# Substitutions in a minibinder against a general stress protein

The target is a general stress protein FMN-binding split barrel domain-containing protein from Hyphomicrobiales.

Target sequence: MQKEKPVSNDDRDRLYEIIDDVSIAMLTTLEKDGSLHTRPMANQKADKHGAIWFFTEKNGTVAKNVENNAKLSLGYAGSGAYAVVAGKGRMVEDKAMIERLWSEAVLAWFPEGKDDPNLALLRVDPDLGEYWSFPSAPVSRVVGYVKAKLTGEKADDMGVNKSMSL

Starting binder: SEAVKRLIRDLRNQTQMAFYLGIEKIEDKELRQQLIALGKRAYKIQKAMEESGKATAEEARKLHNEQMKEFREFMAEAERKEAEMRQ

Co-folded model of the target and the binder:
């Protein structure tokens, strides 16, 4: 029997910090034939409810895959930190949300702008998340080393891995 | 062929990702607008090639390489100019 671990606010906050700090997410969706399709996606910041948003083509491969099977995975590789998210996606056509999320960088993908008839949103509702991070500050590494020498503890806390239900 | 169609699409996606990251990186508004305009021109040419259905893999790679060279040269110059602005 497995115990469910409570999700700490610190762990959830750290996961979303990693996610929000990465410009490109790797999105994996299921093709109709059961194969996996992976592509880079321009990452938007997660909303206040933890949903993750992407601009995508209304009738593209991502949209077709998600409409056929909502299961998906997201990978994030940042500076000294990595995150993965499993969840469910749905296609959204919401002009107010497009306006809220829009930035000039999105013109690289949709040069016709916010009124591009092929423009839609992918909303991802995460189910599970996992991250790996290491202390990146030189001061943190020095303090960890000094603490280990003074207390006899090993300096084996130089990296962190957390898994959580979302 | 389907393989060539996939190659063209993958190369376009690579260019789009590069321009996305570049536009995010540039702080100066005028330089950012110049990069946006360059990206729009690159996109138009790429889509015309894709929609023609006539391009070879060699032609697609040549166009991609030319557009990426243009992008990298713009970014190098933009970085130099932004460094001067901070002095």
């Amino acid at each position: 029997m497995q115990k469910e671990k409570p999700v700490s606010n610190d762990d959830r906050d750290r996961l979303y910090e990693i996610i929000d700090d990465v410009s490109i997410a790797m999105l994996t969706t299921l093709e109709k034939d059961g194969s996996l399709h992976t592509r880079p996606m321009a990452n938007q910041k997660a909303d206040k409810h933890g949903a993750i948003w992407f601009f995508t083509e209304k009738n593209g491969t991502v949209a077709k895959n998600v409409e056929n099977n909502a299961k998906l995975s997201l990978g994030y590789a940042g500076s000294g930190a990595y995150a993965v998210v499993a969840g469910k996606g749905r296609m959204v056509e919401d002009k107010a949300m497009i306006e809220r999320l829009w930035s000039e960088a999105v013109l690289a993908w949709f040069p016709e702008g916010k009124d591009d008839p092929n423009l839609a949103l992918l909303r991802v509702d995460p189910d599970l998340g996992e991250y790996w991070s290491f202390p990146s500050a030189p001061v943190s590494r020095v303090v960890g080393y000094v603490k280990a020498k003074l207390t006899g503890e090993k300096a084996d806390d130089m990296g962190v891995n957390k898994s959580m239900s979302l | 062929s389907e393989a060539v169609k996939r190659l063209i699409r993958d190369l376009r996606n690579q260019t789009q990702m590069a321009f996305y990251l570049g536009i995010e990186k540039i702080e100066d508004k005028e330089l950012r607008q110049q990069l946006i305009a360059l990206g729009k021109r690159a996109y138009k040419i790429q889509k015309a090639m894709e929609e023609s259905g006539k391009a070879t893999a060699e032609e697609a790679r040549k166009l991609h390489n030319e557009q990426m060279k243009e992008f990298r040269e713009f970014m190098a110059e933009a970085e130099r100019k932004e460094a001067e602005m901070r002095q």

Every structure and binding effect described here is a computational prediction, not a measurement.

1. Y20W and L21V alter the binder's first helix, where Y20 rests against target I24, A42, A105, V106 and W109, and L21 against I24. For this binder, the pair is predicted to hinder binding severely. No reliable complex emerges. The larger indole may not fit the tyrosine's site, although the shortening at 21 could also be responsible.

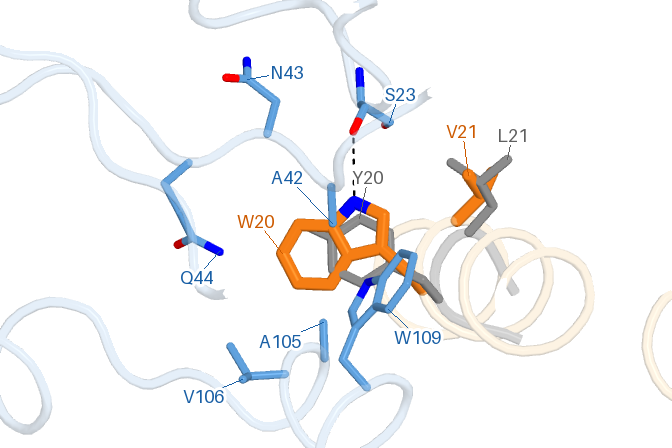
Y20W and L21V near target S23, A42, A105 and W109, with old side chains gray, new ones orange and target residues blue. In every panel, a dashed line is a polar contact in that particular model; the description keeps to bonds found in a majority of the models.

2. Q16E changes a first-helix glutamine that lies against target A108 and W109. Its predicted effect on binding is to weaken it greatly. The model cannot place the variant with confidence. Glutamate has nearly the shape of glutamine, so the likely cost is a charge beside nonpolar groups, together with the loss of a hydrogen-bond donor.

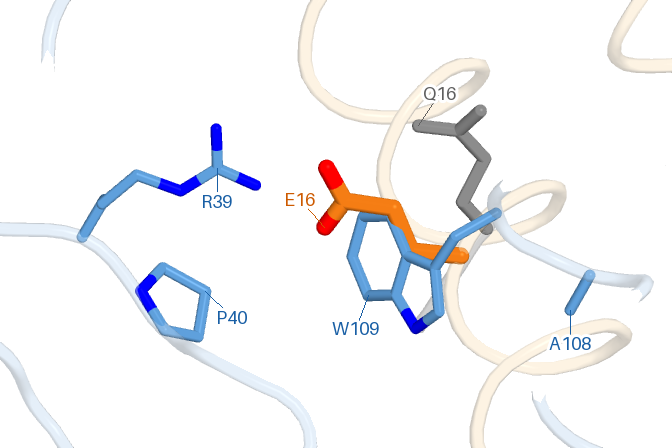
Q16E, laid onto the earlier design's pose, with target R39, P40, A108 and W109.

3. R32I and K40A remove positive charges from the binder's second helix. R32 forms a salt bridge with target E104, and K40 leans on target P111. Introducing both sharply lowers predicted affinity, and the binding mode becomes uncertain. Isoleucine cannot pair with a carboxylate and alanine has little reach, so either change could account for the loss.

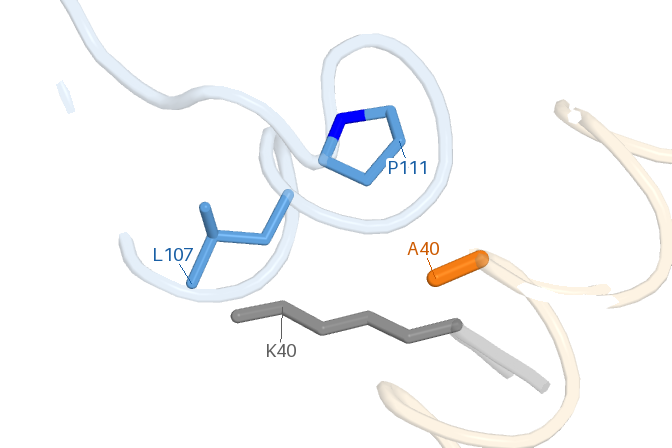
K40A with target L107 and P111.

4. Y43W enlarges a second-helix ring that sits against target P111. The variant is predicted to be about as good a binder as the baseline, still the starting design, and is not retained. Tryptophan keeps the proline contact and extends to E112. This target loop appears to have room for a larger ring without rewarding it.

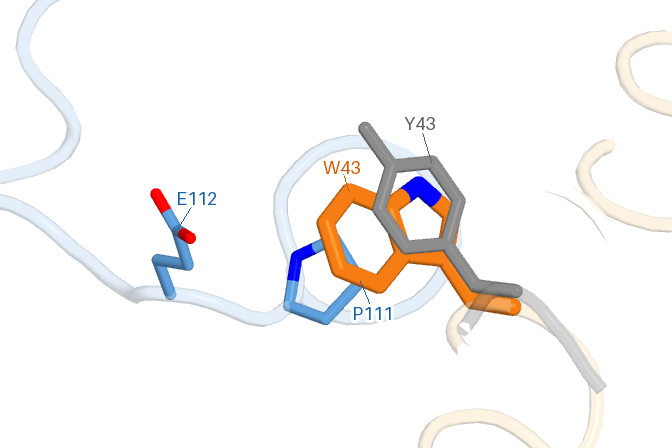
Y43W with target P111 and E112.

5. N13F replaces a first-helix asparagine that only grazes target W109. The variant's predicted engagement with the target intensifies, and it becomes the baseline. F13 lies against both P40 and W109 of the target, while binder I23 loses touch with E104. The phenyl ring probably covers a nonpolar patch that the short, polar asparagine leaves exposed.

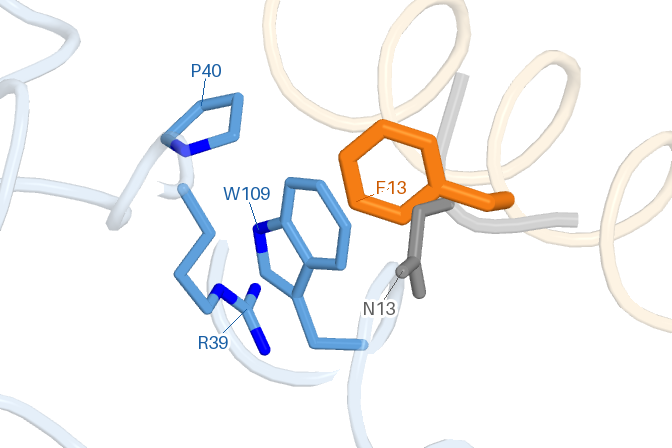
N13F with target R39, P40 and W109.

6. I36M alters a second-helix residue nestled against target E104 and L107. In the model, the substitution hinders binding badly. Methionine keeps E104 but loses L107, and a new hydrogen bond from binder Q16 to the backbone of target A108 does not compensate. The compact, branched isoleucine seems to fit here better than a flexible chain.

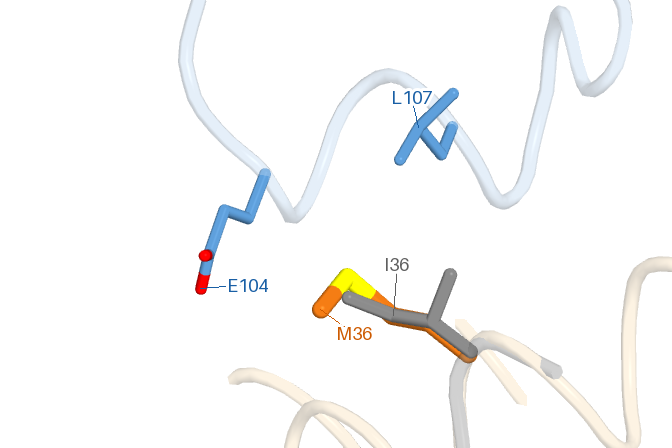
I36M with target E104 and L107.

7. I36F puts an aromatic ring in place of the same isoleucine, against target E104 and L107. The computed effect is to weaken binding greatly, leaving no dependable pose. Since methionine and phenylalanine are both hydrophobic, this site probably selects for shape as well as nonpolar character.

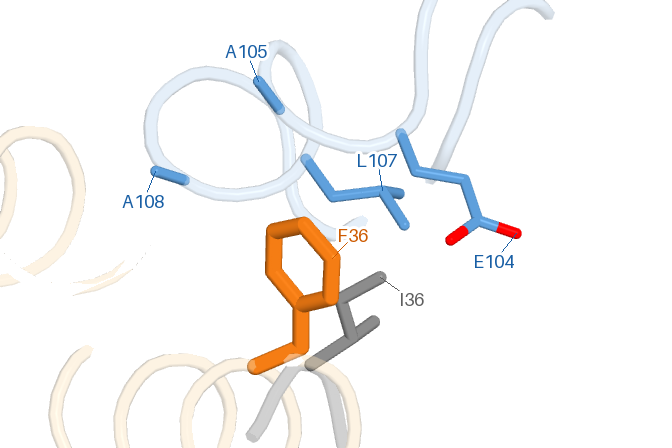
I36F with target E104, A105, L107 and A108.

8. I23D and K40Q affect both binder helices. In the baseline, I23 touches target A105, and K40 runs along L107 and P111. Introducing the pair lowers predicted affinity steeply, and no trustworthy complex forms. Aspartate would bring a negative charge to a nonpolar contact near target E104, a plausible penalty that cannot be separated from the loss of the lysine.

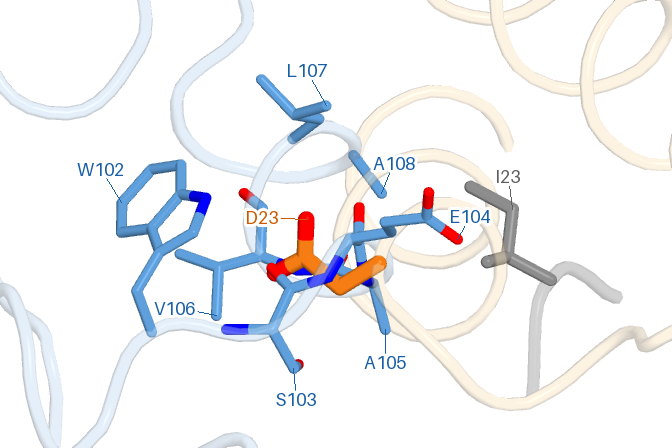
I23D, laid onto the earlier design's pose, with target residues W102 to A108.

9. F13I and Y43F change the binder rings that meet target P40 and W109, and target P111, respectively. The variant is predicted to be a far worse binder than the baseline. Both new residues keep those partners, and binder I23 regains E104, so the contacts do not explain the decline. The flat ring at 13, the hydroxyl at 43, or both may matter.

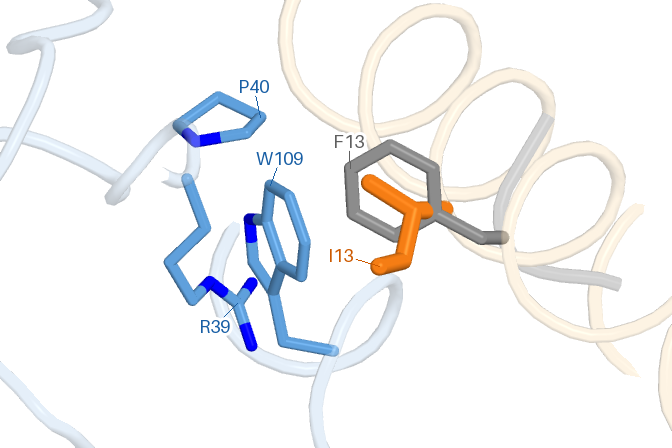
F13I with target R39, P40 and W109.

10. F13L and Y20P remove aromatic rings from the first helix. F13 covers target P40 and W109, while Y20 meets I24, A42, A105 and W109. Predicted engagement fades drastically, with no convincing pose. Proline lacks the backbone NH that a helix needs and cannot fill the tyrosine's space, making it the likelier cause, though F13L is not tested alone.

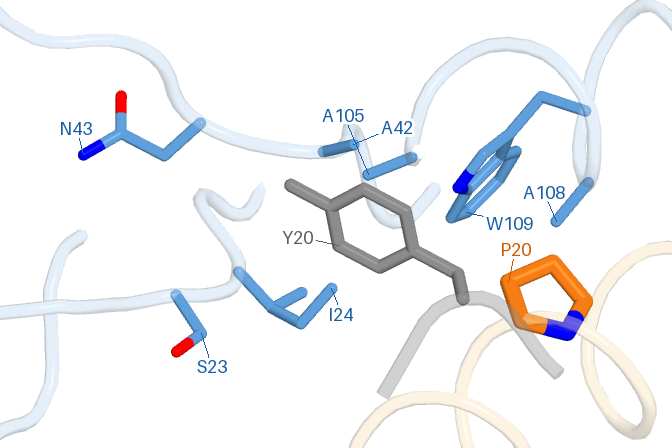
Y20P with target S23, I24, A42, A105 and W109.

11. Q16V replaces a glutamine that, in this baseline, touches target A108 and W109 and hydrogen-bonds to the W109 backbone. The substitution is expected to hinder binding strongly. Valine keeps both neighbors but cannot form the bond, and binder F13 gains target R39. Branching close to the backbone, which helices accommodate poorly, may add to the cost.

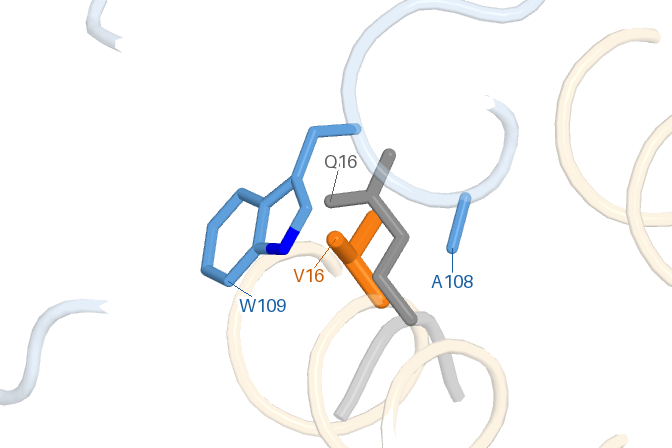
Q16V with target A108 and W109.

12. Q16W and L21Q exchange that hydrogen-bonding glutamine and a binder leucine that just brushes target S23 and I24. Their predicted effect is to weaken binding greatly, and the variant finds no well-defined position. Tryptophan may be too bulky beside target A108 and W109, but the polar residue at 21 could contribute.

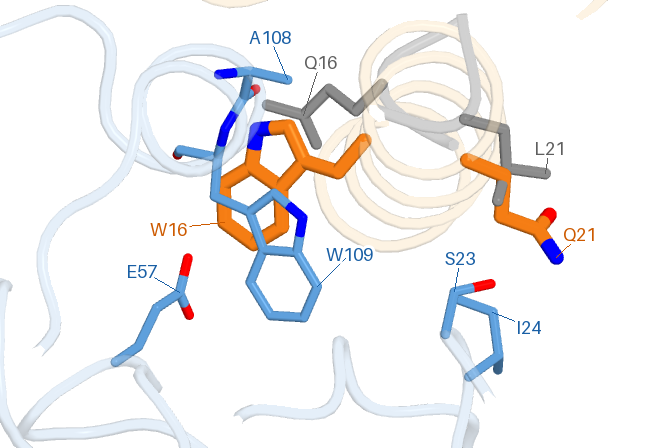
Q16W and L21Q with target S23, I24, A108 and W109.

13. Q16L again replaces the glutamine against target A108 and W109. Introducing it lowers modelled affinity by a wide margin. Leucine touches only W109. Binder Y20 trades target I24 for V106, binder I23 gains E104, and binder E24 loses its hydrogen bond to target S23. These scattered changes suggest that nonpolar bulk at 16 shifts the whole helix.

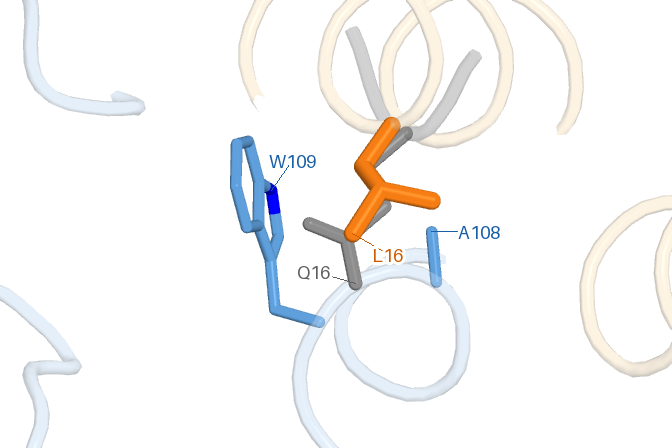
Q16L with target A108 and W109.

14. I36K and K40L swap nonpolar and charged character along the second helix, where I36 meets target E104 and L107, and K40 meets L107 and P111. The variant is computed to bind far worse than the baseline, and its placement is unresolved. Lysine might pair with E104, but it lacks the isoleucine shape that position 36 seems to need. The share due to K40L is unknown.

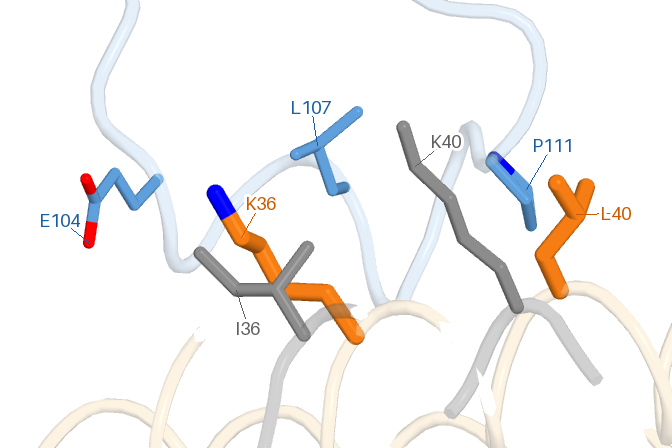
I36K and K40L with target E104, L107 and P111.

15. F19V and K54E change a first-helix ring that scarcely reaches target A108 and a binder loop residue with no stable target contact. Predicted engagement intensifies, and both substitutions join the baseline. V19 now sits against A108, as does binder Y20, while E54 makes no lasting contact. The smaller valine may let the helix settle closer, although an effect of the charge reversal cannot be excluded.

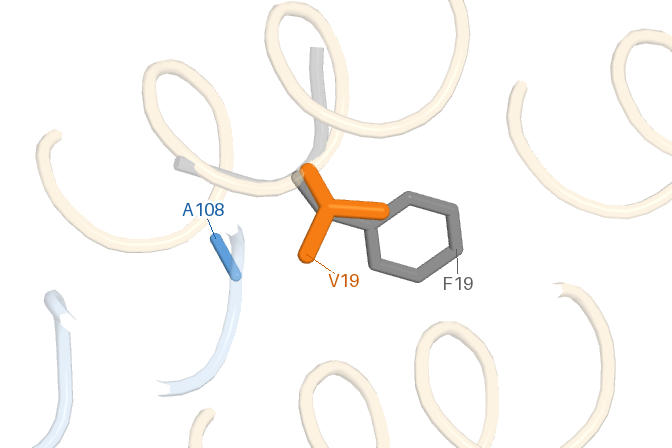
F19V with target A108.

16. E24P removes a first-helix glutamate that hydrogen-bonds to target S23. For this binder, the substitution is predicted to be roughly binding-neutral, and it is not kept. Proline has no persistent target contact, and binder R32 gains packing against target E104. The bond to the serine therefore appears dispensable.

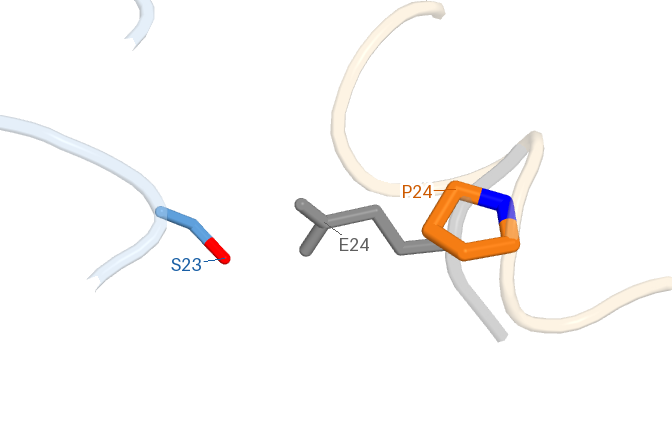
E24P with target S23.

17. Q16A and E24L remove the binder side chains that hydrogen-bond to the target's W109 backbone and to S23, with Q16 also touching A108 and W109. Their predicted effect is to strengthen binding, and the variant becomes the baseline. A16 rests on W109, and L24 only skims S23 and A105. Binder Y20 gains a hydrogen bond to the S23 backbone, while binder Y43 and K47 engage target E112 through a hydrogen bond and a salt bridge. Small, helix-favoring alanine may permit a closer fit than valine or leucine, making the glutamine's bond unnecessary, but neither substitution is isolated.

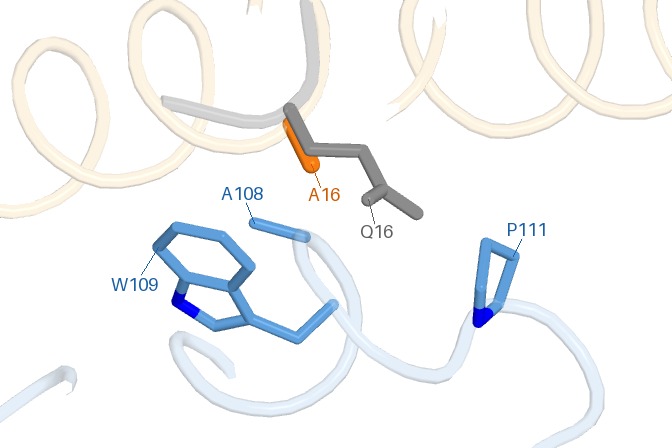
Q16A with target A108, W109 and P111.

18. Y20L and K40L place leucines on both binder helices. Y20 hydrogen-bonds to the target's S23 backbone and touches S23, I24, A42, A105, A108 and W109, while K40 lies on L107. Introducing the pair greatly lowers predicted affinity and leaves no credible pose. Leucine supplies neither the tyrosine's broad face nor its hydroxyl, a likely cause, though K40L may share the blame.

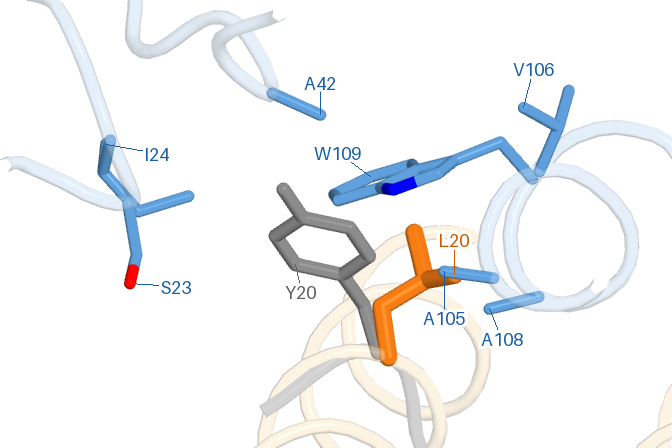
Y20L, laid onto the earlier design's pose, with target S23, I24, A42, A105, A108 and W109.

The best design overall is variant 17, which carries N13F, Q16A, F19V, E24L and K54E. Its interface is modelled with confidence, and it is predicted to bind far better than the starting design.

Final binder: SEAVKRLIRDLRFQTAMAVYLGILKIEDKELRQQLIALGKRAYKIQKAMEESGEATAEEARKLHNEQMKEFREFMAEAERKEAEMRQ

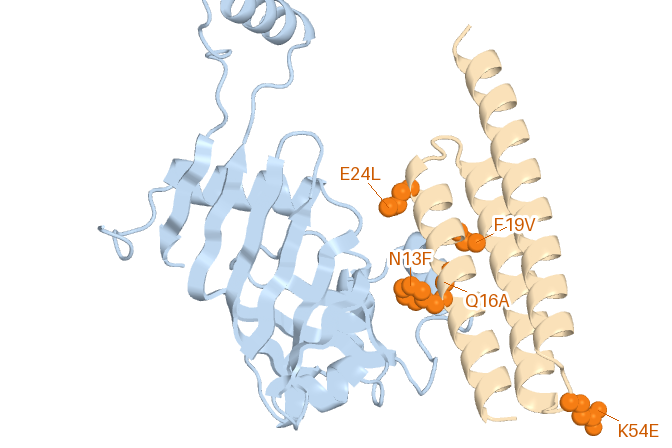
The whole final complex, with the target pale blue, the binder pale orange and the side chains that differ from the start as orange spheres.

The predictions favor a binder whose first helix covers the nonpolar surface formed by target I24, P40, A42, A105, A108 and W109. They favor phenylalanine at binder position 13 and tyrosine at 20, whose ring spans the target's strand and helical residues. M17 and I23 supply further nonpolar contact. Small side chains, alanine at 16 and valine at 19, appear to suit the close approach to W109 and A108, though each arrives with a second substitution. Position 24 needs no hydrogen bond.

On the second helix, the predictions favor isoleucine at 36 against target L107, with K40 alongside, and tyrosine or tryptophan at 43 against P111. Polar partners meet the target's glutamates on either side: R32 and Q33 at E104, and Y43 and K47 at E112.

The clearest things to avoid are glutamate, valine or leucine at 16 and methionine or phenylalanine at 36. Replacing Y20, I23, R32 or K40 also accompanies large predicted losses, although only in paired substitutions, so the need for each is less certain.